Editing a minibinder against HypA

HypA is a bacterial maturation factor that helps deliver nickel to hydrogenases. The site combines its N-terminal helix, the edge of its C-terminal strand and nearby loops.

Target sequence: MHELSIATGLVETAVRSAVANGASRVLRVNVRIGSLSGVEPEALSFCFPIAARETVCEGAELHLDMIPAAGTCPKCGARSEVRDLLVPCPGCGEWPLSVEGGREMQLESLEVT

Starting binder, 89 residues: GEERRIPLGINMWEVLVERLARLIKERPDSEQLVDDFKFFAQNAGPTPSSKKAMREVLRAAPKSLVSRVLRELYREDGSLRETFEELVA

A model of the two together, with the target as the first chain:
């Protein structure tokens, strides 16, 4: 399950960053995840505490900011949020939309003590 | 210690591709490896650096592993064929 590998990588990176900054414990891990990244947020949230056991991240909150992609209709120019690539233009029905963003996977920040 | 915020802004795609490279070396028989490989082949490349990192992983990976993943991607989802072929070209 790739969400476990993602959670493990997040924890390893968070631990390394927290220690480098003189922190003894991580309270929250803030992550930006694009809606088109292929990451299931519920699965990642399930895997995170498993990966965090016996590290300075144990018991930390995982905060996921899910970022929608931006769609632009090539026919009428309408802009929309895209959470699924199969969505037609809401204004004129043209498909496919021109899609930008939505593939973020960023460890944004930590809250530590 | 007092509570404080550490701003990072770390692109995890590159980190995860580098972890994949380690897993290939350490546990080439892992069933988790196939799932991770498929996921990153589908999604790696939102930046030039993560795409380059994945290409390097593919070049260094055992040919038998690459062949196994390609056969599974072909069987399950033909659309991944096009993306993977771009990465290995």
């Amino acid at each position: 399950m790739h969400e476990l590998s993602i959670a493990t990588g997040l924890v390893e990176t968070a631990v390394r960053s927290a220690v480098a900054n003189g922190a003894s414990r991580v309270l929250r891990v803030n992550v930006r995840i694009g809606s088109l990244s292929g990451v299931e947020p519920e699965a990642l949230s399930f895997c995170f505490p498993i990966a965090a056991r016996e590290t300075v991240c144990e018991g930390a909150e995982l905060h996921l900011d899910m970022i929608p992609a931006a769609g632009t209709c090539p026919k009428c120019g309408a802009r929309s949020e895209v959470r699924d690539l199969l969505v037609p233009c809401p204004g004129c029905g043209e498909w496919p939309l021109s899609v930008e963003g939505g593939r973020e996977m960023q460890l944004e920040s930590l809250e530590v003590t | 210690g007092e509570e404080r915020r550490i701003p990072l802004g770390i692109n995890m795609w590159e980190v995860l591709v580098e972890r994949l490279a380690r897993l290939i070396k350490e546990r080439p028989d892992s069933e988790q490896l196939v799932d991770d490989f498929k996921f990153f082949a589908q999604n790696a490349g939102p930046t030039p650096s993560s795409k380059k990192a994945m290409r390097e992983v593919l070049r260094a990976a055992p040919k038998s592993l690459v062949s196994r993943v390609l056969r599974e991607l072909y069987r399950e989802d033909g659309s991944l064929r096009e993306t993977f072929e771009e990465l290995v070209a």

At the start, the binder's N-terminal strands pair with the backbone of target M105 to V112, while its first two helices lie against the target's N-terminal helix and loops. All structures and outcomes here are model predictions, not measurements. Edits always refer to the binder, and the starting sequence is the first lead.

I24V+A44L+R71E+L80F scores level with the current lead. All four positions lie in helices, and none holds a steady target contact before or after. A44 only grazes target R103, and the larger leucine finds no partner.

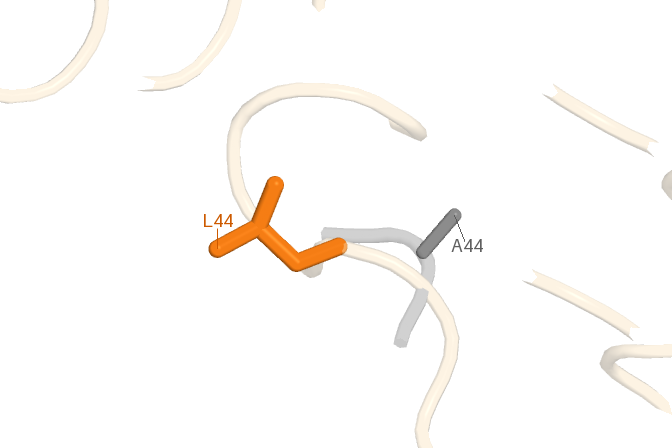
A44L, with no target residue near enough to draw; close-ups show old side chains in gray, new ones in orange and target residues in blue. The close-ups each come from a single predicted structure, whose polar contacts are dashed; a bond that most other predictions lack is treated as absent in the text.

E2D+L8Y+F39Y leaves predicted binding about unchanged. In the loop between the binder's strands, Y8 keeps its backbone bond to target E108 and trades target L110 for T13. In the second helix, Y39 gives up target V39 and M105 but hydrogen bonds to the target S37 backbone. These exchanges may balance, while D2 remains peripheral.

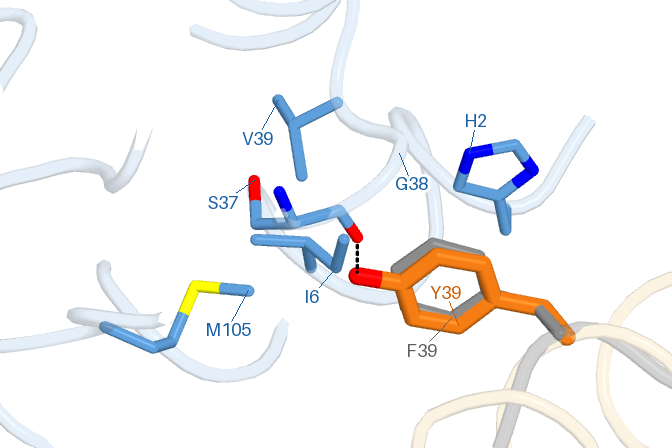
F39Y with target H2, I6, S37, G38, V39 and M105.

E2K+L8I+D35E+F39W is a poorer predicted binder than the current lead. D35 touches target M1 and hydrogen bonds to target H2, and the longer glutamate does neither. W39 reaches the target S37 backbone but leaves G38 and V39, and I8 shifts from the target helix toward the strand. The cost could be shared among them.

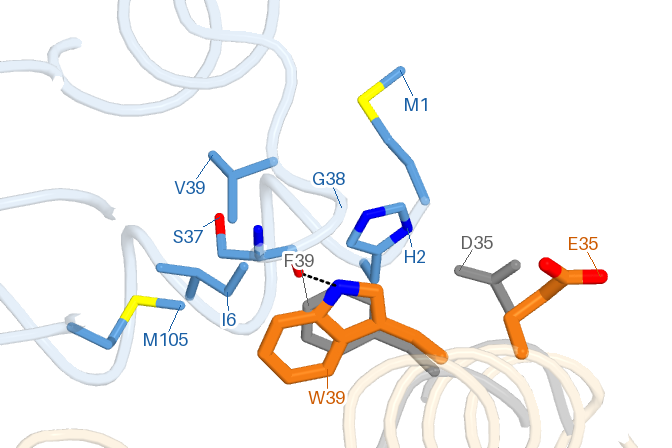
F39W and D35E with target M1, H2, I6, S37 and M105.

E2K+R4K+L8Y+F39S scores far below the current lead. The model cannot place this binder reliably, so there are no new contacts to read. The edits remove the R4 side chain that bonds to the target N21 backbone, and the F39 ring that covers target I6, V39 and M105. Either could matter, whereas Y8 has already been tolerated.

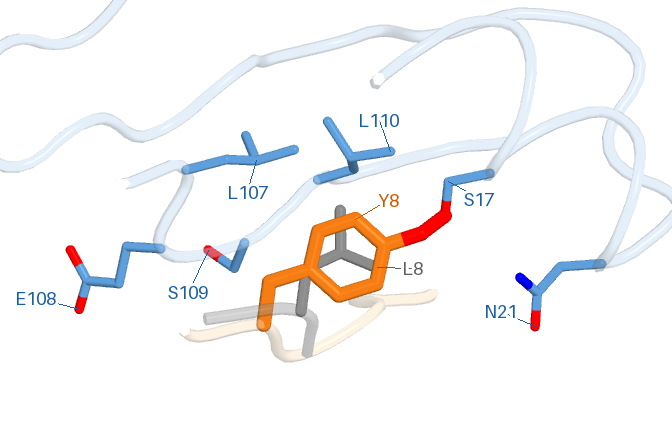
L8Y with target S17, N21 and L107 to L110.

With E2Y+L8Y+L16R+F39N, the binder is far less likely to bind, by the model, and its placement is again uncertain. L16, in the first helix, and F39 both rest on target I6 and M105 in the current lead. Putting a charge and a polar amide against that greasy patch together is a plausible cause.

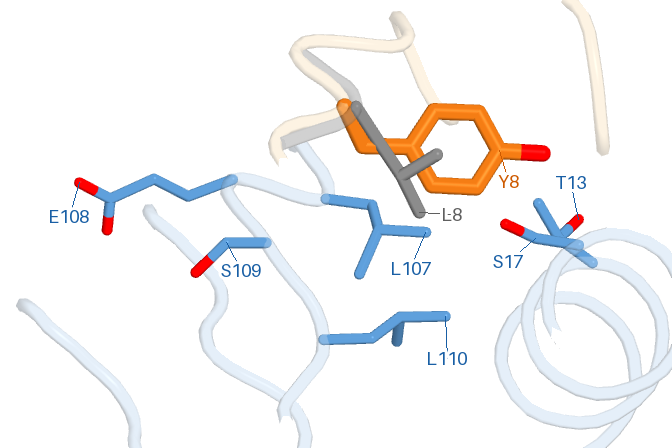
L8Y with target T13, S17 and L107 to L110.

R4L+N11K+M12I+D35N scores below the current lead. L4 preserves strand pairing with target V112 but has no polar group for target N21. At the start of the first helix, the branched I12 gains target I6 while losing T13 and L107, and neighboring binder W13 loses its contacts. N35 lets go of the target's N-terminus, and K11 only brushes the surface.

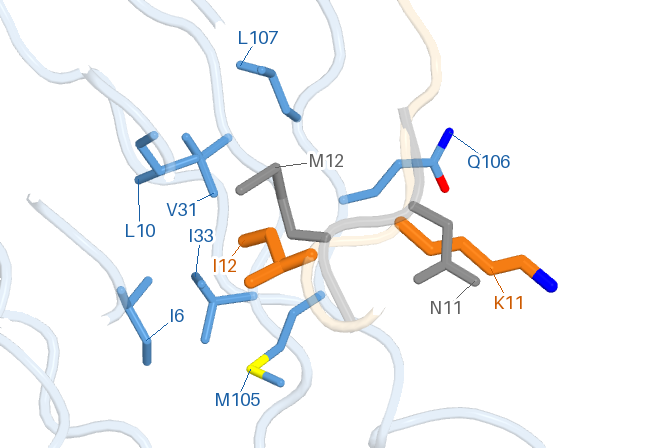
M12I and N11K with target I6, L10, M105, Q106 and L107.

E2H+R27N+R71E+V88T is a better predicted binder and becomes the current lead, with all four edits carried forward. Binder H2 hydrogen bonds to target T113 through its backbone, so the histidine ring is not clearly responsible. The other three positions stay off the interface. Elsewhere, binder W13 gains target I6 and V39, and binder I10 gains target L107, which may reflect closer hydrophobic packing.

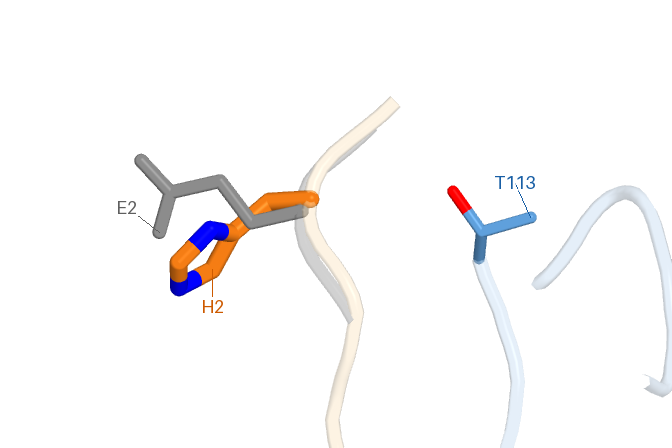
E2H with target T113.

L8P+W13E+Q42D+N43G falls far below the current lead in the model. Proline lacks a backbone NH, and the pairing of binder residues 8 to 10 with target L107 and E108 disappears. E13 replaces a large ring on target I6, V39 and M105 with a charge that hardly reaches them. G43 drops the hydrogen bonds to target S37 and R103, while D42 stays marginal. Several anchors go at once.

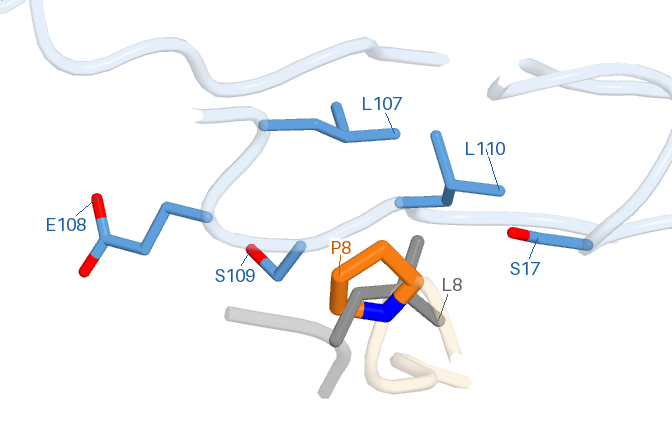
L8P with target S17 and L107 to L110.

R5L+M12F+F40L makes a poorer predicted binder. L5 still lies against target S109 but cannot hydrogen bond to it. F12 gains target G9 and loses L107, perhaps because a rigid ring adapts less readily than methionine. In the second helix, F40 covers target S5 and I6, and the smaller leucine reaches neither.

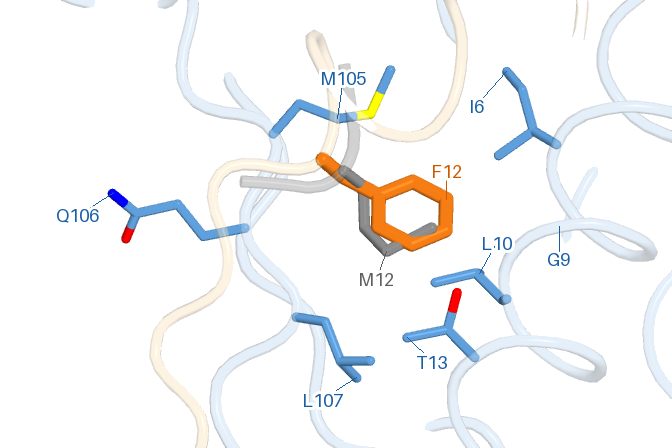
M12F with target G9, L10, T13, M105 and L107.

I6L+W13M+E71D scores far below the current lead. L6 keeps its strand contacts and adds packing against target L110, and position 71 remains away from the target. The clearest loss is at M13, which retains target M105 but not I6, V39 or the R103 backbone bond. Methionine has neither the breadth of tryptophan nor its ring NH, which probably matters here.

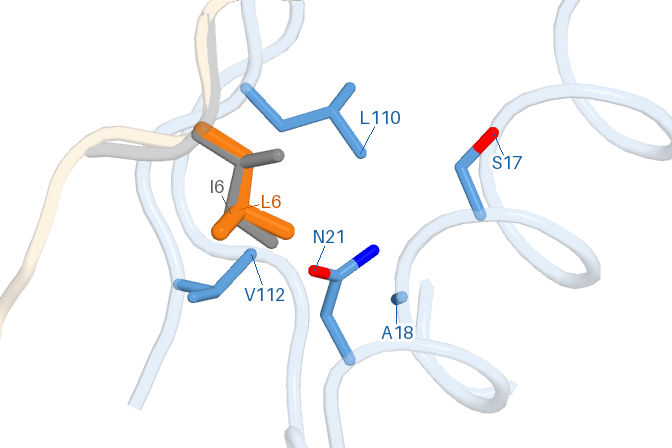
I6L with target S17, A18, N21, L110 and V112.

The model rates R4S+L8Y+M12V+D36P far less likely to bind. S4 keeps only its backbone bond to target V112, and the short V12 no longer reaches target L10 or L107. P36 loses the hydrogen bond to target H2 and may distort the second helix. Y8 preserves the leucine's contacts, making it the least likely cause.

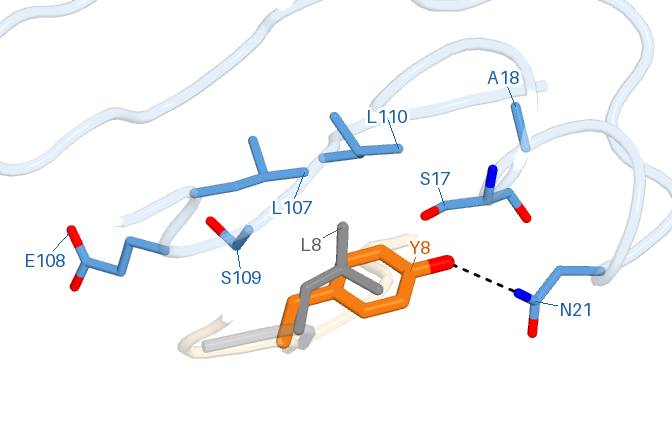
L8Y with target S17, N21, L107, E108 and L110.

D35G+D36V+F39Q scores about the same as the current lead and is not kept. D35 only skims target H2 by now, so glycine removes little. V36 replaces a hydrogen bond to that histidine with packing. Q39 leaves target H2, G38 and V39 for M1, which binder F40 also picks up. An aromatic ring at position 39 therefore seems dispensable in this setting.

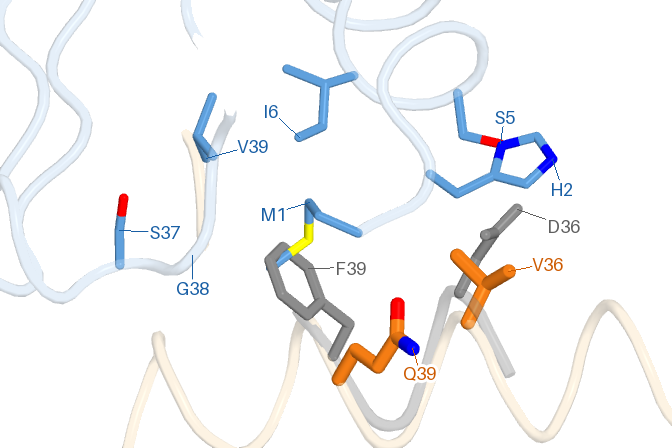
F39Q and D36V with target M1, H2, G38 and V39.

I6V+W13F+D36N is a much poorer predicted binder. V6 keeps the isoleucine's contacts, and N36 moves its hydrogen bond from target H2 to S5. F13, however, only grazes target M105 and cannot bond to the R103 backbone, while binder F40 slips off the target helix. Aromatic character alone appears insufficient at position 13, though that edit is not isolated.

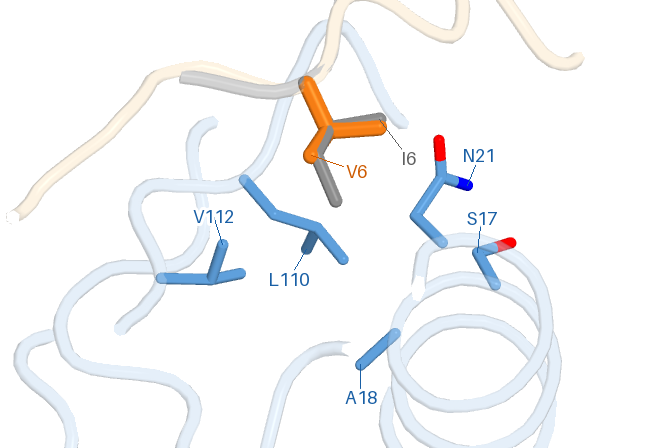
I6V with target S17, A18, N21, L110 and V112.

E3R+R4H+Q32L+F40A lands far below the current lead in the prediction. R3 gains a salt bridge to target E111, but H4 loses the bond to target N21. A40 leaves target S5 and I6, and binder W13 loses target I6 and V39. L32 gives up only a faint contact. The losses at positions 4 and 40 may outweigh the new charge pair.

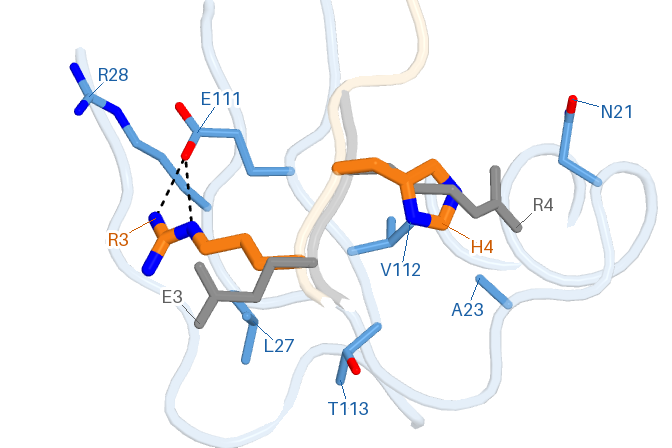
R4H and E3R with target N21, L27, E111, V112 and T113.

E3R+V34I+D35S scores above the current lead and replaces it, carrying all three edits forward. R3 keeps the packing on target L27 and again pairs with target E111, this time with binder R4 and F40 intact. Swapping a negative charge for a positive one beside a glutamate is the likeliest benefit. I34 and S35 make no firm target contact, though indirect effects remain possible.

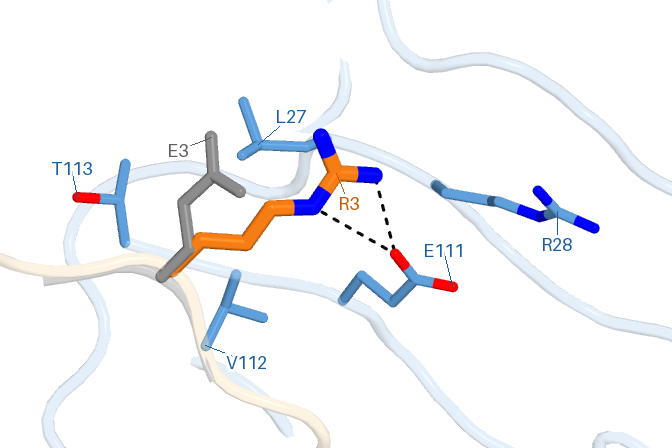
E3R with target L27, R28 and E111.

R5N+L16Y+F40L is far less likely to bind, according to the model. N5 still hydrogen bonds to target S109 and adds the L110 backbone, while Y16 keeps target I6 and adds S5. L40 again loses the target helix, and binder W13 loses target V39. The missing F40 ring is a suspect, although the bulkier Y16 could also disturb packing.

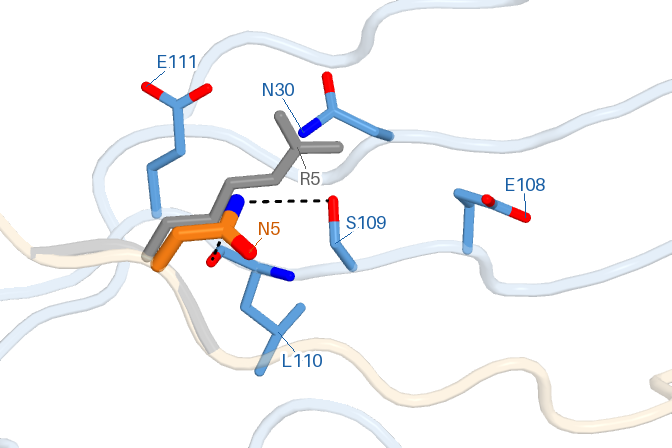
R5N with target N30 and E108 to E111.

R3K+R5W+R19Q+N43I scores far below the current lead. K3 stays positive yet misses target E111, and W5 loses the bond to target S109. In the first helix, Q19 reduces a salt bridge with target E12 to a neutral hydrogen bond and loses packing. I43 cannot hydrogen bond to target S37 or R103. Together these suggest that the polar rim matters too.

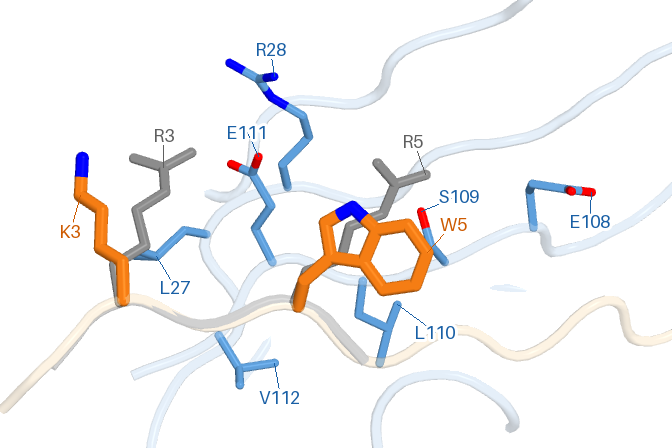
R3K and R5W with target L27, E108, S109 and E111.

A44L+R55K+L87I yields a poorer predicted binder. None of these helical positions holds the target before or after. Binder I10 loses target T13, and binder R19 loses some packing on the target helix, but the contacts do not explain how the edits cause this.

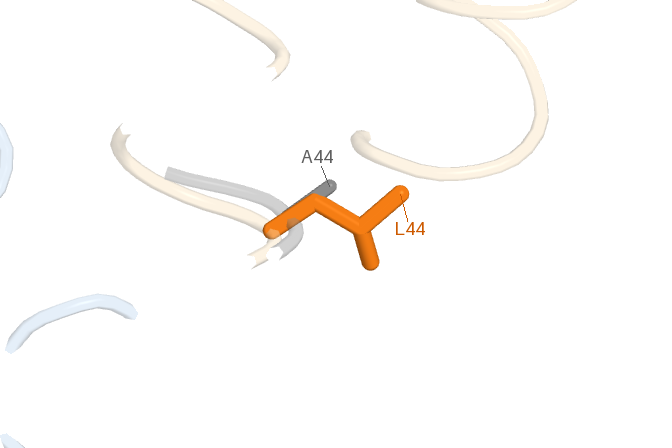
A44L, with no target residue near enough to draw.

R3L+I10A+L16I+F39L scores below the current lead. L3 touches target E111 but cannot form the salt bridge. A10 keeps its backbone pairing while losing side-chain packing on target T13 and L107. L39 retains only target H2, and I16 still meets target I6. The lost charge pair and thinner packing may both contribute.

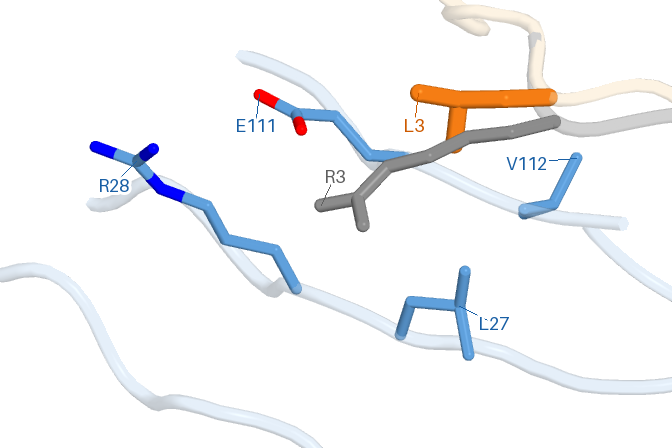
R3L with target L27, R28, E111 and V112.

The best design overall is E2H+E3R+R27N+V34I+D35S+R71E+V88T, a far better predicted binder than the start, with a confidently modelled interface.

Final sequence: GHRRRIPLGINMWEVLVERLARLIKENPDSEQLISDFKFFAQNAGPTPSSKKAMREVLRAAPKSLVSRVLEELYREDGSLRETFEELTA

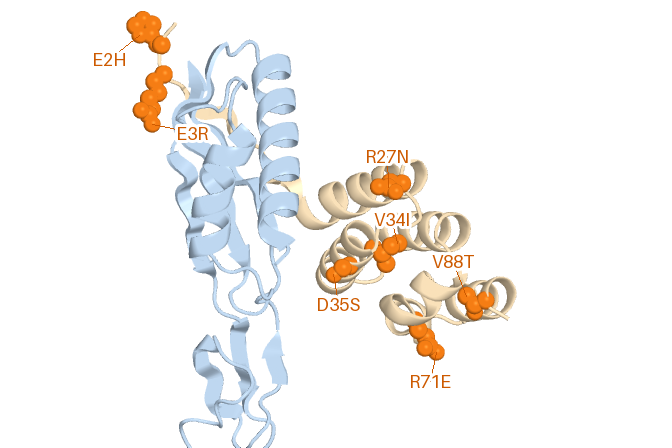
The final complex, with the target in pale blue, the binder in pale orange and side chains that differ from the start as orange spheres.

The predictions favor a binder that pairs its backbone with the target's C-terminal strand, using binder positions 4, 6, 8 to 10 and 12, and covers the adjacent hydrophobic surface. That surface appears to suit an aliphatic residue at binder position 10, a long flexible M12, a broad W13 able to bond to the target R103 backbone, and L16 and F40 against target I6. Every design replacing W13, M12, F40 or R4 scores lower, though always alongside other edits.

Around the rim, the model favors long arginines, with binder R3 at target E111, R4 at target N21, R5 at target S109 and R19 at target E12, plus binder N43 to bond with target S37 and R103. Binder positions 8, 35, 36 and 39 accept some substitutions. The predictions argue against proline in the pairing segment, charges on the hydrophobic patch, smaller side chains at positions 12, 13 and 40, and assuming that edits away from the interface are harmless.